Researcher: The target is a phage tail assembly protein from Pseudomonadota: MDITLKHPVKLATGQTIGKVTLRRPKVKDLKAAQRVSDKAEEQELALIALLAGLTPEDIEELDLADYKAIAESFRAMLDTQG

The starting nanobody is: QVQLQESGGGLVQAGGSLRLSCAASGSLLRYMIVGWYRQAPGKEREFVAGITNVGSTKYADSVKGRFTISRDNDTVYLQMNSLKPEDTAVYYCAADFLPLLSGFGNMAYWGQGTQVTVSS

Structure prediction before any mutation:
Amino acid sequence: MDITLKHPVKLATGQTIGKVTLRRPKVKDLKAAQRVSDKAEEQELALIALLAGLTPEDIEELDLADYKAIAESFRAMLDTQG
Amino acid sequence: QVQLQESGGGLVQAGGSLRLSCAASGSLLRYMIVGWYRQAPGKEREFVAGITNVGSTKYADSVKGRFTISRDNDTVYLQMNSLKPEDTAVYYCAADFLPLLSGFGNMAYWGQGTQVTVSS
């Protein structure tokens, strides 16, 4: 799922991106994110970063409205679960 | 699709206790934050208690010291002690994978509810 950023972000690599692509989550992604931190909010950032193919640090640089759109797209992907 | 099921509701005398349970399909609850909410007739639904997937808890002021939320991997519990008639409501379990997005305020998955009635 592609999310167009209203505010392009510069990644740690120096690359600027205007789009984030999320892959569909698997149970192993939930498990991996949970191992990153004992703080629930950090686990969410890690999960979103993992699905986007970015680092949590890159996700932290996003405009808050763009983060919300990305997180809501994750929630929408779960709704198509059959 | 995550399906939640509450149990443990019923009729109890004022001063009594009940324990509510919430479980999710597919053993997914262990990855989720979980909240308990209640709705009395003619009132808006209100937050009662919440627990994160890492065990941090939050309580509404009206239930602090009387209710305790806890969890194991697959089940979340609400121990309700010193019950009062004003605790009478339908109690709902809700869950979400995204604590930062939801904050216990906009939960993605909801159970059907279980009736708790406290008589004087």

Modeller: Every structure and outcome here is predicted, and none rests on a binding measurement.

Researcher: The first round swaps Y to D at position 31, numbering sequentially along the nanobody. Is this variant a poorer binder?

Modeller: Yes, a far poorer one, as predicted. In CDR1, Y31 lies against the target's L30, K31 and Q34, while the aspartate variant has no reliable placement. A short, charged side chain probably cannot replace the ring's broad surface.

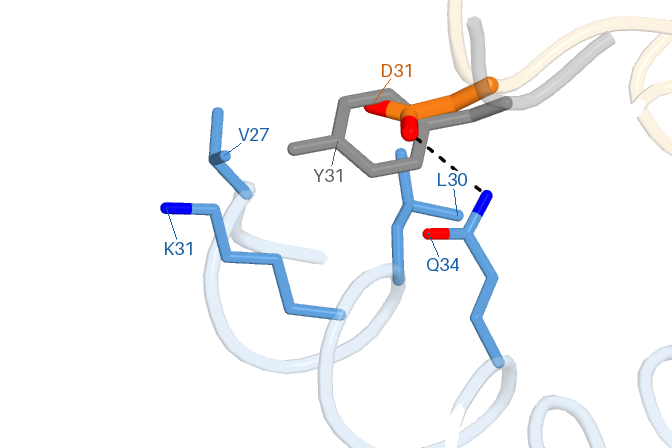
Y to D at position 31 near target L30, K31 and Q34, with the old side chain gray, the new orange and target residues blue. Dashes in these pictures mark polar contacts in a single prediction; the discussion ignores those that don't recur across predictions.

Researcher: Does P to I at position 99, with L to I at position 100, gain or lose affinity?

Modeller: It gains predicted affinity and becomes the parent sequence. In CDR3, P99 touches the target's A40 and E44. I99 touches A40 and E41 and makes a backbone hydrogen bond to E44, plausibly using the amide hydrogen that proline lacks. I100 keeps leucine's contacts with E41, E44, L45 and Y67, including its backbone bond to E44. The binder's L101 trades target A71 for Y67. Neither swap can be credited alone.

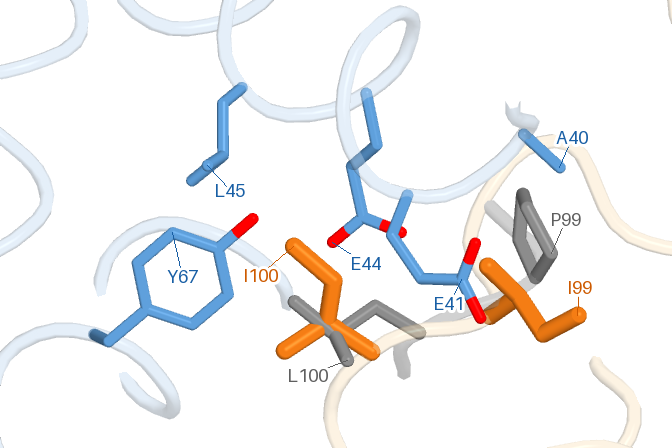
P to I at position 99 and L to I at position 100, near target A40, E41, E44, L45 and Y67.

Researcher: Is D to T at position 96 an upgrade or a downgrade?

Modeller: A large predicted downgrade. D96 in CDR3 forms a salt bridge with the target's R75. Uncharged threonine cannot, which may be why no dependable complex emerges.

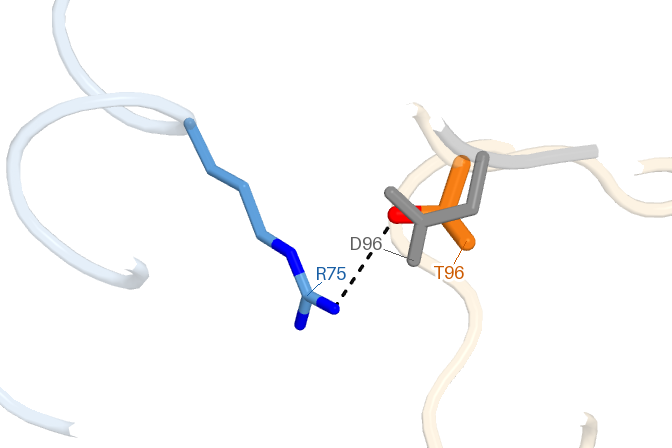
D to T at position 96, near target R75.

Researcher: In which direction does F to M at position 97 push binding?

Modeller: Downward, in the prediction. Both side chains meet the target's hydrophobic L30, F74 and L78, and the binder's L98 adds a contact with target R75. The contacts don't explain the loss, though a rigid ring may fit better than flexible methionine.

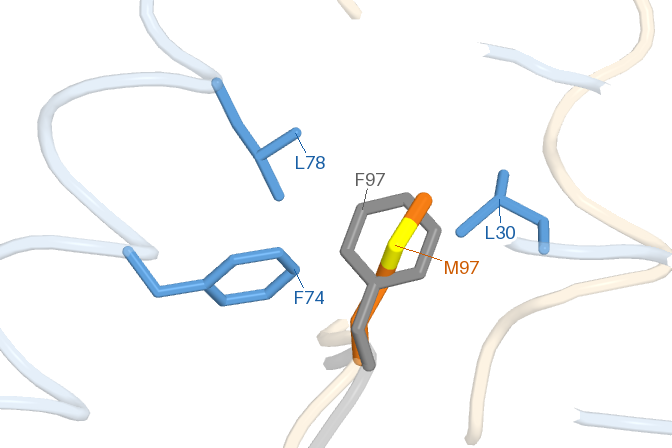
F to M at position 97, near target L30, F74 and L78.

Researcher: Verdict on Y to S at position 31?

Modeller: Strongly detrimental to predicted binding, with no trustworthy placement. Serine offers a hydroxyl but no ring to cover the target's L30, K31 and Q34. It is neutral, so aspartate's charge was probably not the whole problem.

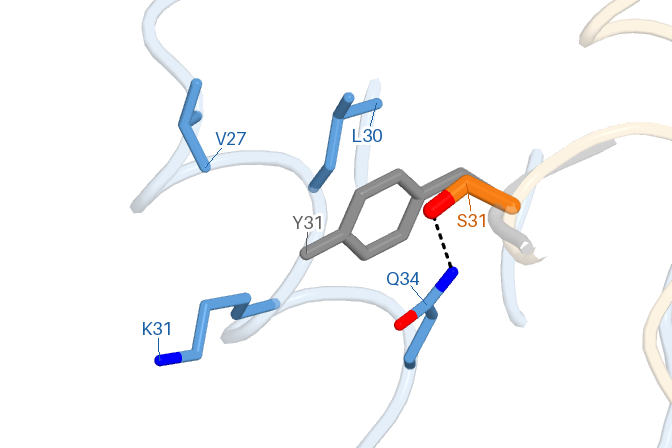
Y to S at position 31, near target L30, K31 and Q34.

Researcher: How do you rate I to H at position 99?

Modeller: Harmful, most likely, by the prediction. Histidine retains the target's A40 and the backbone bond to E44 but loses contact with E41. Isoleucine's branched hydrocarbon may sit better along that glutamate's stem.

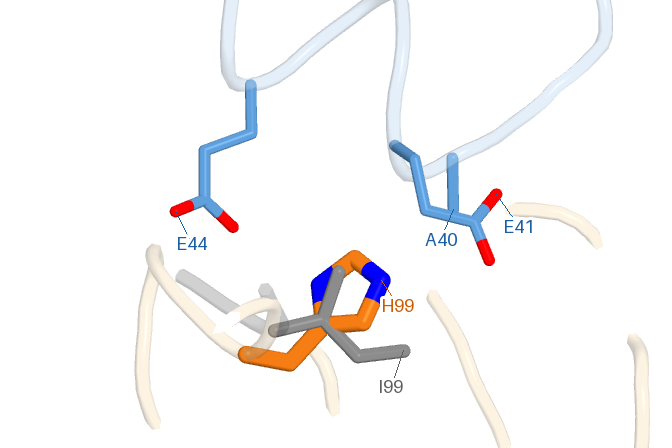
I to H at position 99, near target A40, E41 and E44.

Researcher: Does V to F at position 54 make a poorer binder than the parent sequence?

Modeller: Yes, a much poorer one is predicted. V54 in CDR2 rests on D38 in a target loop. With phenylalanine the docking becomes uncertain, perhaps because the ring crowds that loop.

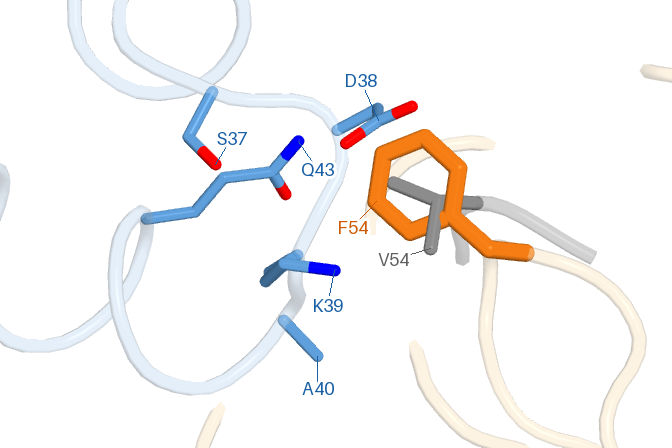
V to F at position 54, near target D38, A40 and Q43.

Researcher: Does F to W at position 97 gain or lose affinity?

Modeller: It loses a great deal of predicted affinity, and no convincing complex forms. Tryptophan is aromatic too, but may be too large for phenylalanine's place against the target's L30, F74 and L78.

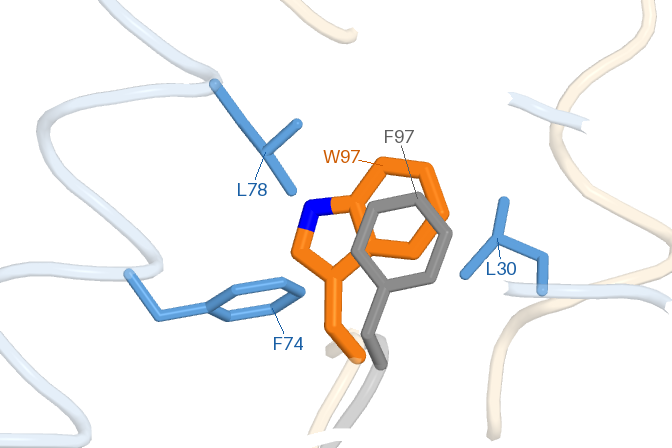
F to W at position 97, near target L30, F74 and L78.

Researcher: Upgrade or downgrade for V to L at position 54?

Modeller: A steep computed downgrade. Valine's contact with target D38 gives way to an unresolved binding arrangement. Even slightly more hydrophobic bulk seems unwelcome beside this acidic residue.

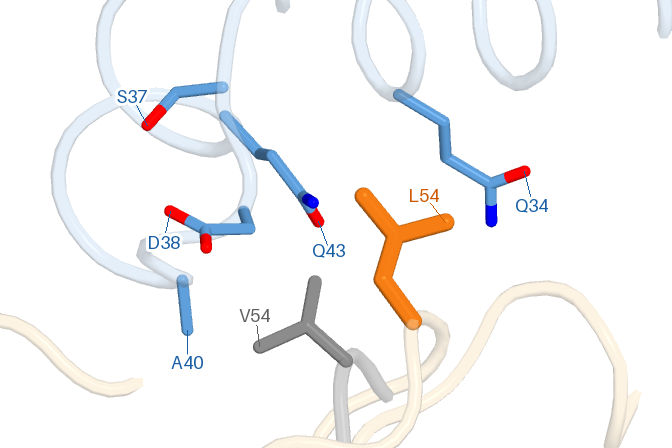
V to L at position 54, near target S37, D38 and Q43.

Researcher: Which way does V to K at position 54 move binding?

Modeller: Downward, as modelled, though less than phenylalanine or leucine. Lysine still touches the target's D38, without a salt bridge, and the binder's Q1 gains a hydrogen bond to target Q81. Lysine's flexibility may soften the cost of its size.

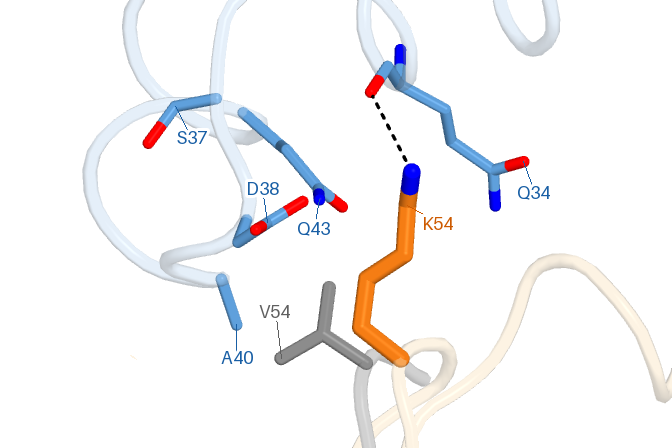
V to K at position 54, near target S37, D38 and Q43.

Researcher: And the verdict on V to G at position 54?

Modeller: Beneficial in the prediction, so it joins the parent sequence. Glycine only grazes the target's D38, where valine pressed against it. Added contact cannot explain this, but relief of crowding or a freer CDR2 backbone might.

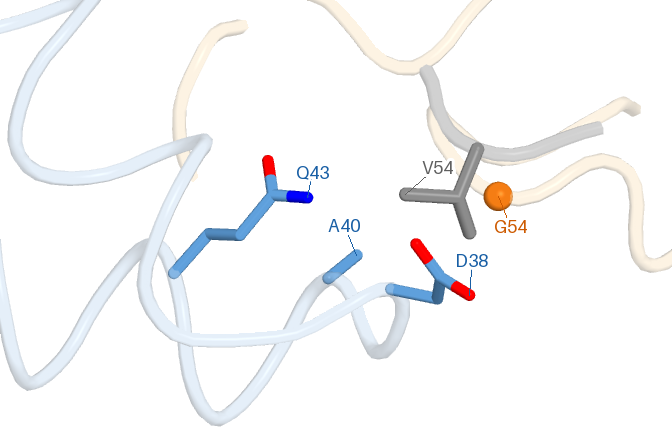
V to G at position 54, near target D38, A40 and Q43.

Researcher: Rate L to Y at position 98.

Modeller: Very harmful to predicted binding, most likely. L98 in CDR3 nestles among the target's E44, A71, F74 and R75. The tyrosine variant cannot be placed reliably, suggesting that this space doesn't suit a larger, polar-tipped ring.

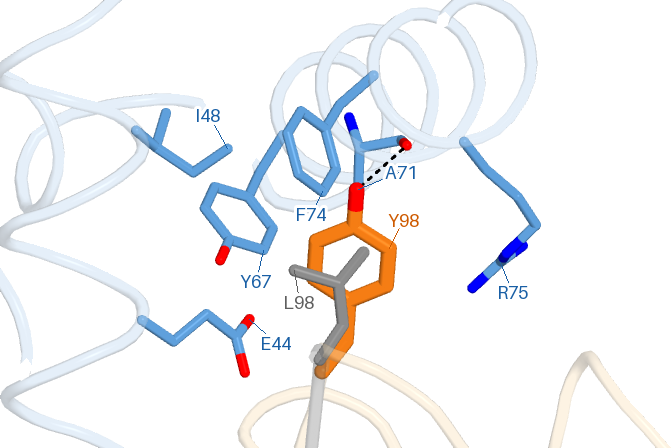
L to Y at position 98, near target E44, A71, F74 and R75.

Researcher: Is the variant with A to G at position 108 a poorer binder?

Modeller: Yes, it is predicted to be poorer. Alanine's methyl group leans on the target's R75, which glycine scarcely reaches. That small contact seems useful, and glycine may also loosen CDR3.

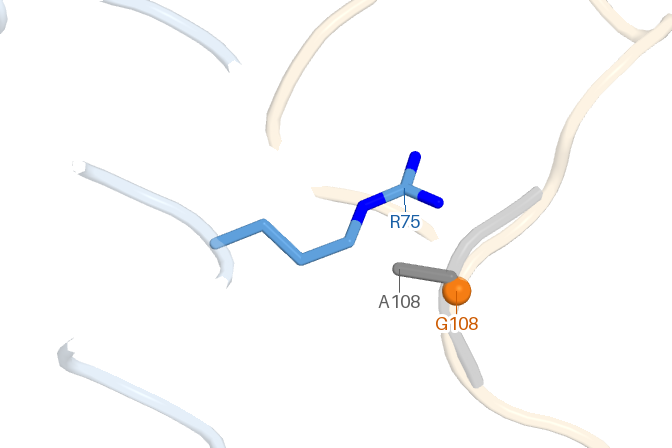
A to G at position 108, near target R75.

Researcher: Is affinity gained or lost with N to Q at position 53?

Modeller: Gained, in the prediction, and this becomes the parent sequence. N53 in CDR2 touches and hydrogen-bonds to the target's Q43. Glutamine gives up the bond but lies against both Q43 and A40. Its longer reach apparently outweighs that loss.

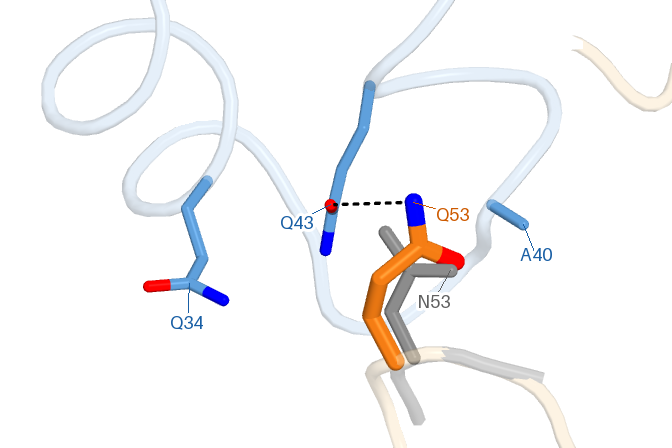
N to Q at position 53, near target Q34, A40 and Q43.

Researcher: Is I to R at position 100 an upgrade or a downgrade?

Modeller: A major predicted downgrade, leaving no credible complex. I100 sits against the target's E41, E44, L45 and Y67. The glutamates might seem to invite arginine, but their stems, with L45 and Y67, probably form a site for compact hydrophobic side chains.

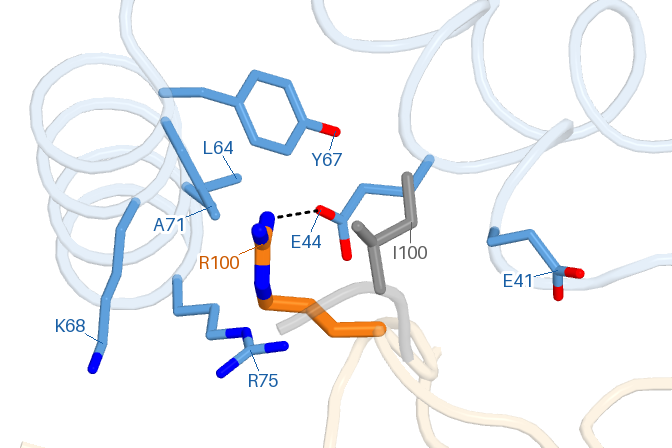
I to R at position 100, near target E41, E44 and Y67.

Researcher: Where does G to I at position 54, with I to R at position 99, push binding?

Modeller: Sharply downward, as computed, with no settled placement. Isoleucine restores bulk near the target's D38, while arginine replaces the side chain lying on A40 and E41. Either or both could be responsible.

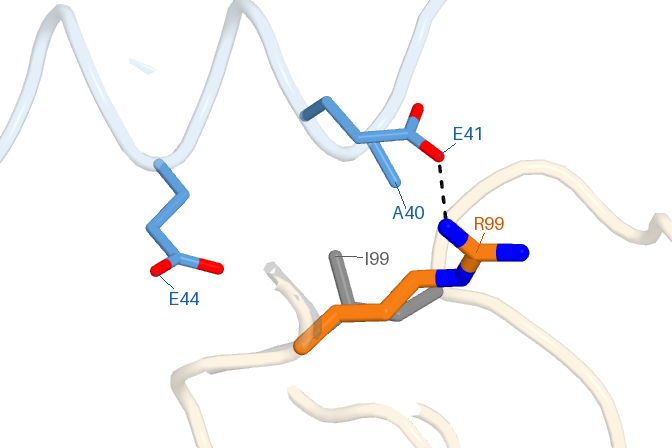
I to R at position 99, near target A40, E41 and E44.

Researcher: Verdict on D to L at position 96 with L to I at position 98?

Modeller: Highly detrimental to predicted binding, and the docking is unreliable. Position 96 loses its salt bridge to the target's R75, and position 98 changes shape against E44, A71 and F74. The lost charge echoes the threonine round, but this pair doesn't isolate it.

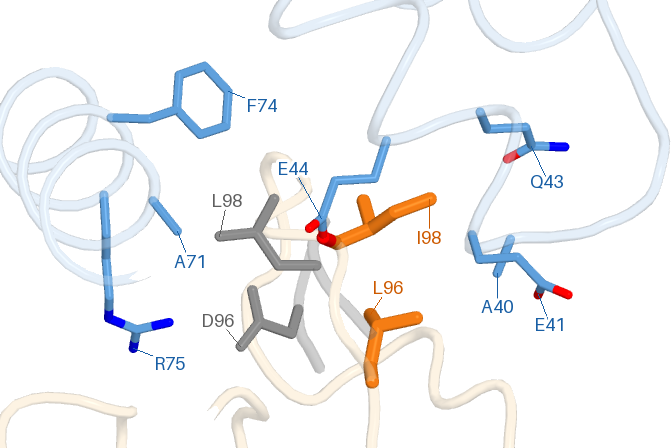
D to L at position 96 and L to I at position 98, near target E44, A71, F74 and R75.

Researcher: How does Y to D at position 31 rate on the current parent sequence?

Modeller: Very harmful, most likely, with the prediction again unable to place the nanobody. The swaps retained elsewhere don't appear to compensate for losing tyrosine's packing on the target's L30, K31 and Q34.

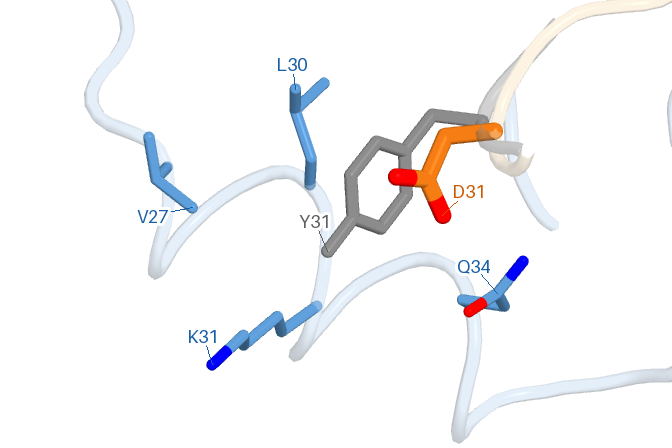
Y to D at position 31, laid onto the earlier design's pose near target L30, K31 and Q34.

Researcher: Which design comes out best?

Modeller: The one carrying Q53, G54, I99 and I100. It has a confidently modelled interface and is predicted to bind far better than the start: QVQLQESGGGLVQAGGSLRLSCAASGSLLRYMIVGWYRQAPGKEREFVAGITQGGSTKYADSVKGRFTISRDNDTVYLQMNSLKPEDTAVYYCAADFLIILSGFGNMAYWGQGTQVTVSS

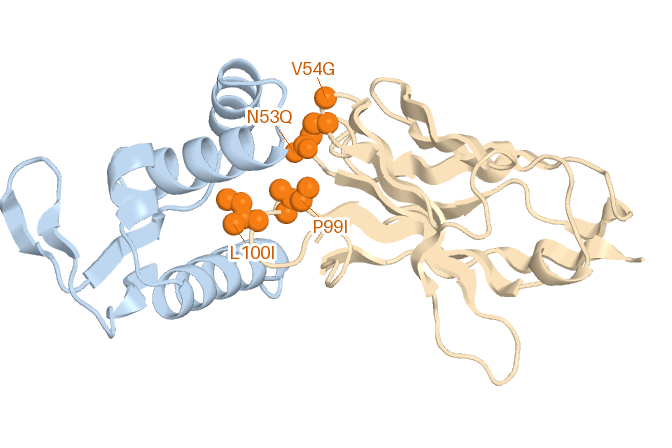
The final complex, with the target pale blue, the binder pale orange and side chains that differ from the start as orange spheres.

Researcher: What does this target want from a binder?

Modeller: The predictions favor a closely fitted hydrophobic CDR3 against the target's helices. That means phenylalanine at binder position 97 on L30, F74 and L78, leucine at 98 on E44, A71 and F74, and isoleucines at 99 and 100 with backbone bonds to E44. Around the target's R75, they favor aspartate at 96 for the salt bridge and alanine at 108 for packing. Outside CDR3, they favor tyrosine at 31 over L30, K31 and Q34, glutamine at 53 reaching A40 and Q43, and glycine at 54 beside D38.

They disfavor small polar residues at 31, losing the charge at 96, bulk at 54, methionine or tryptophan at 97, tyrosine at 98, histidine at 99 and glycine at 108. Nearby acids on the target are not enough to justify a positive charge: both lysine at 54 and arginine at 100 lower predicted binding.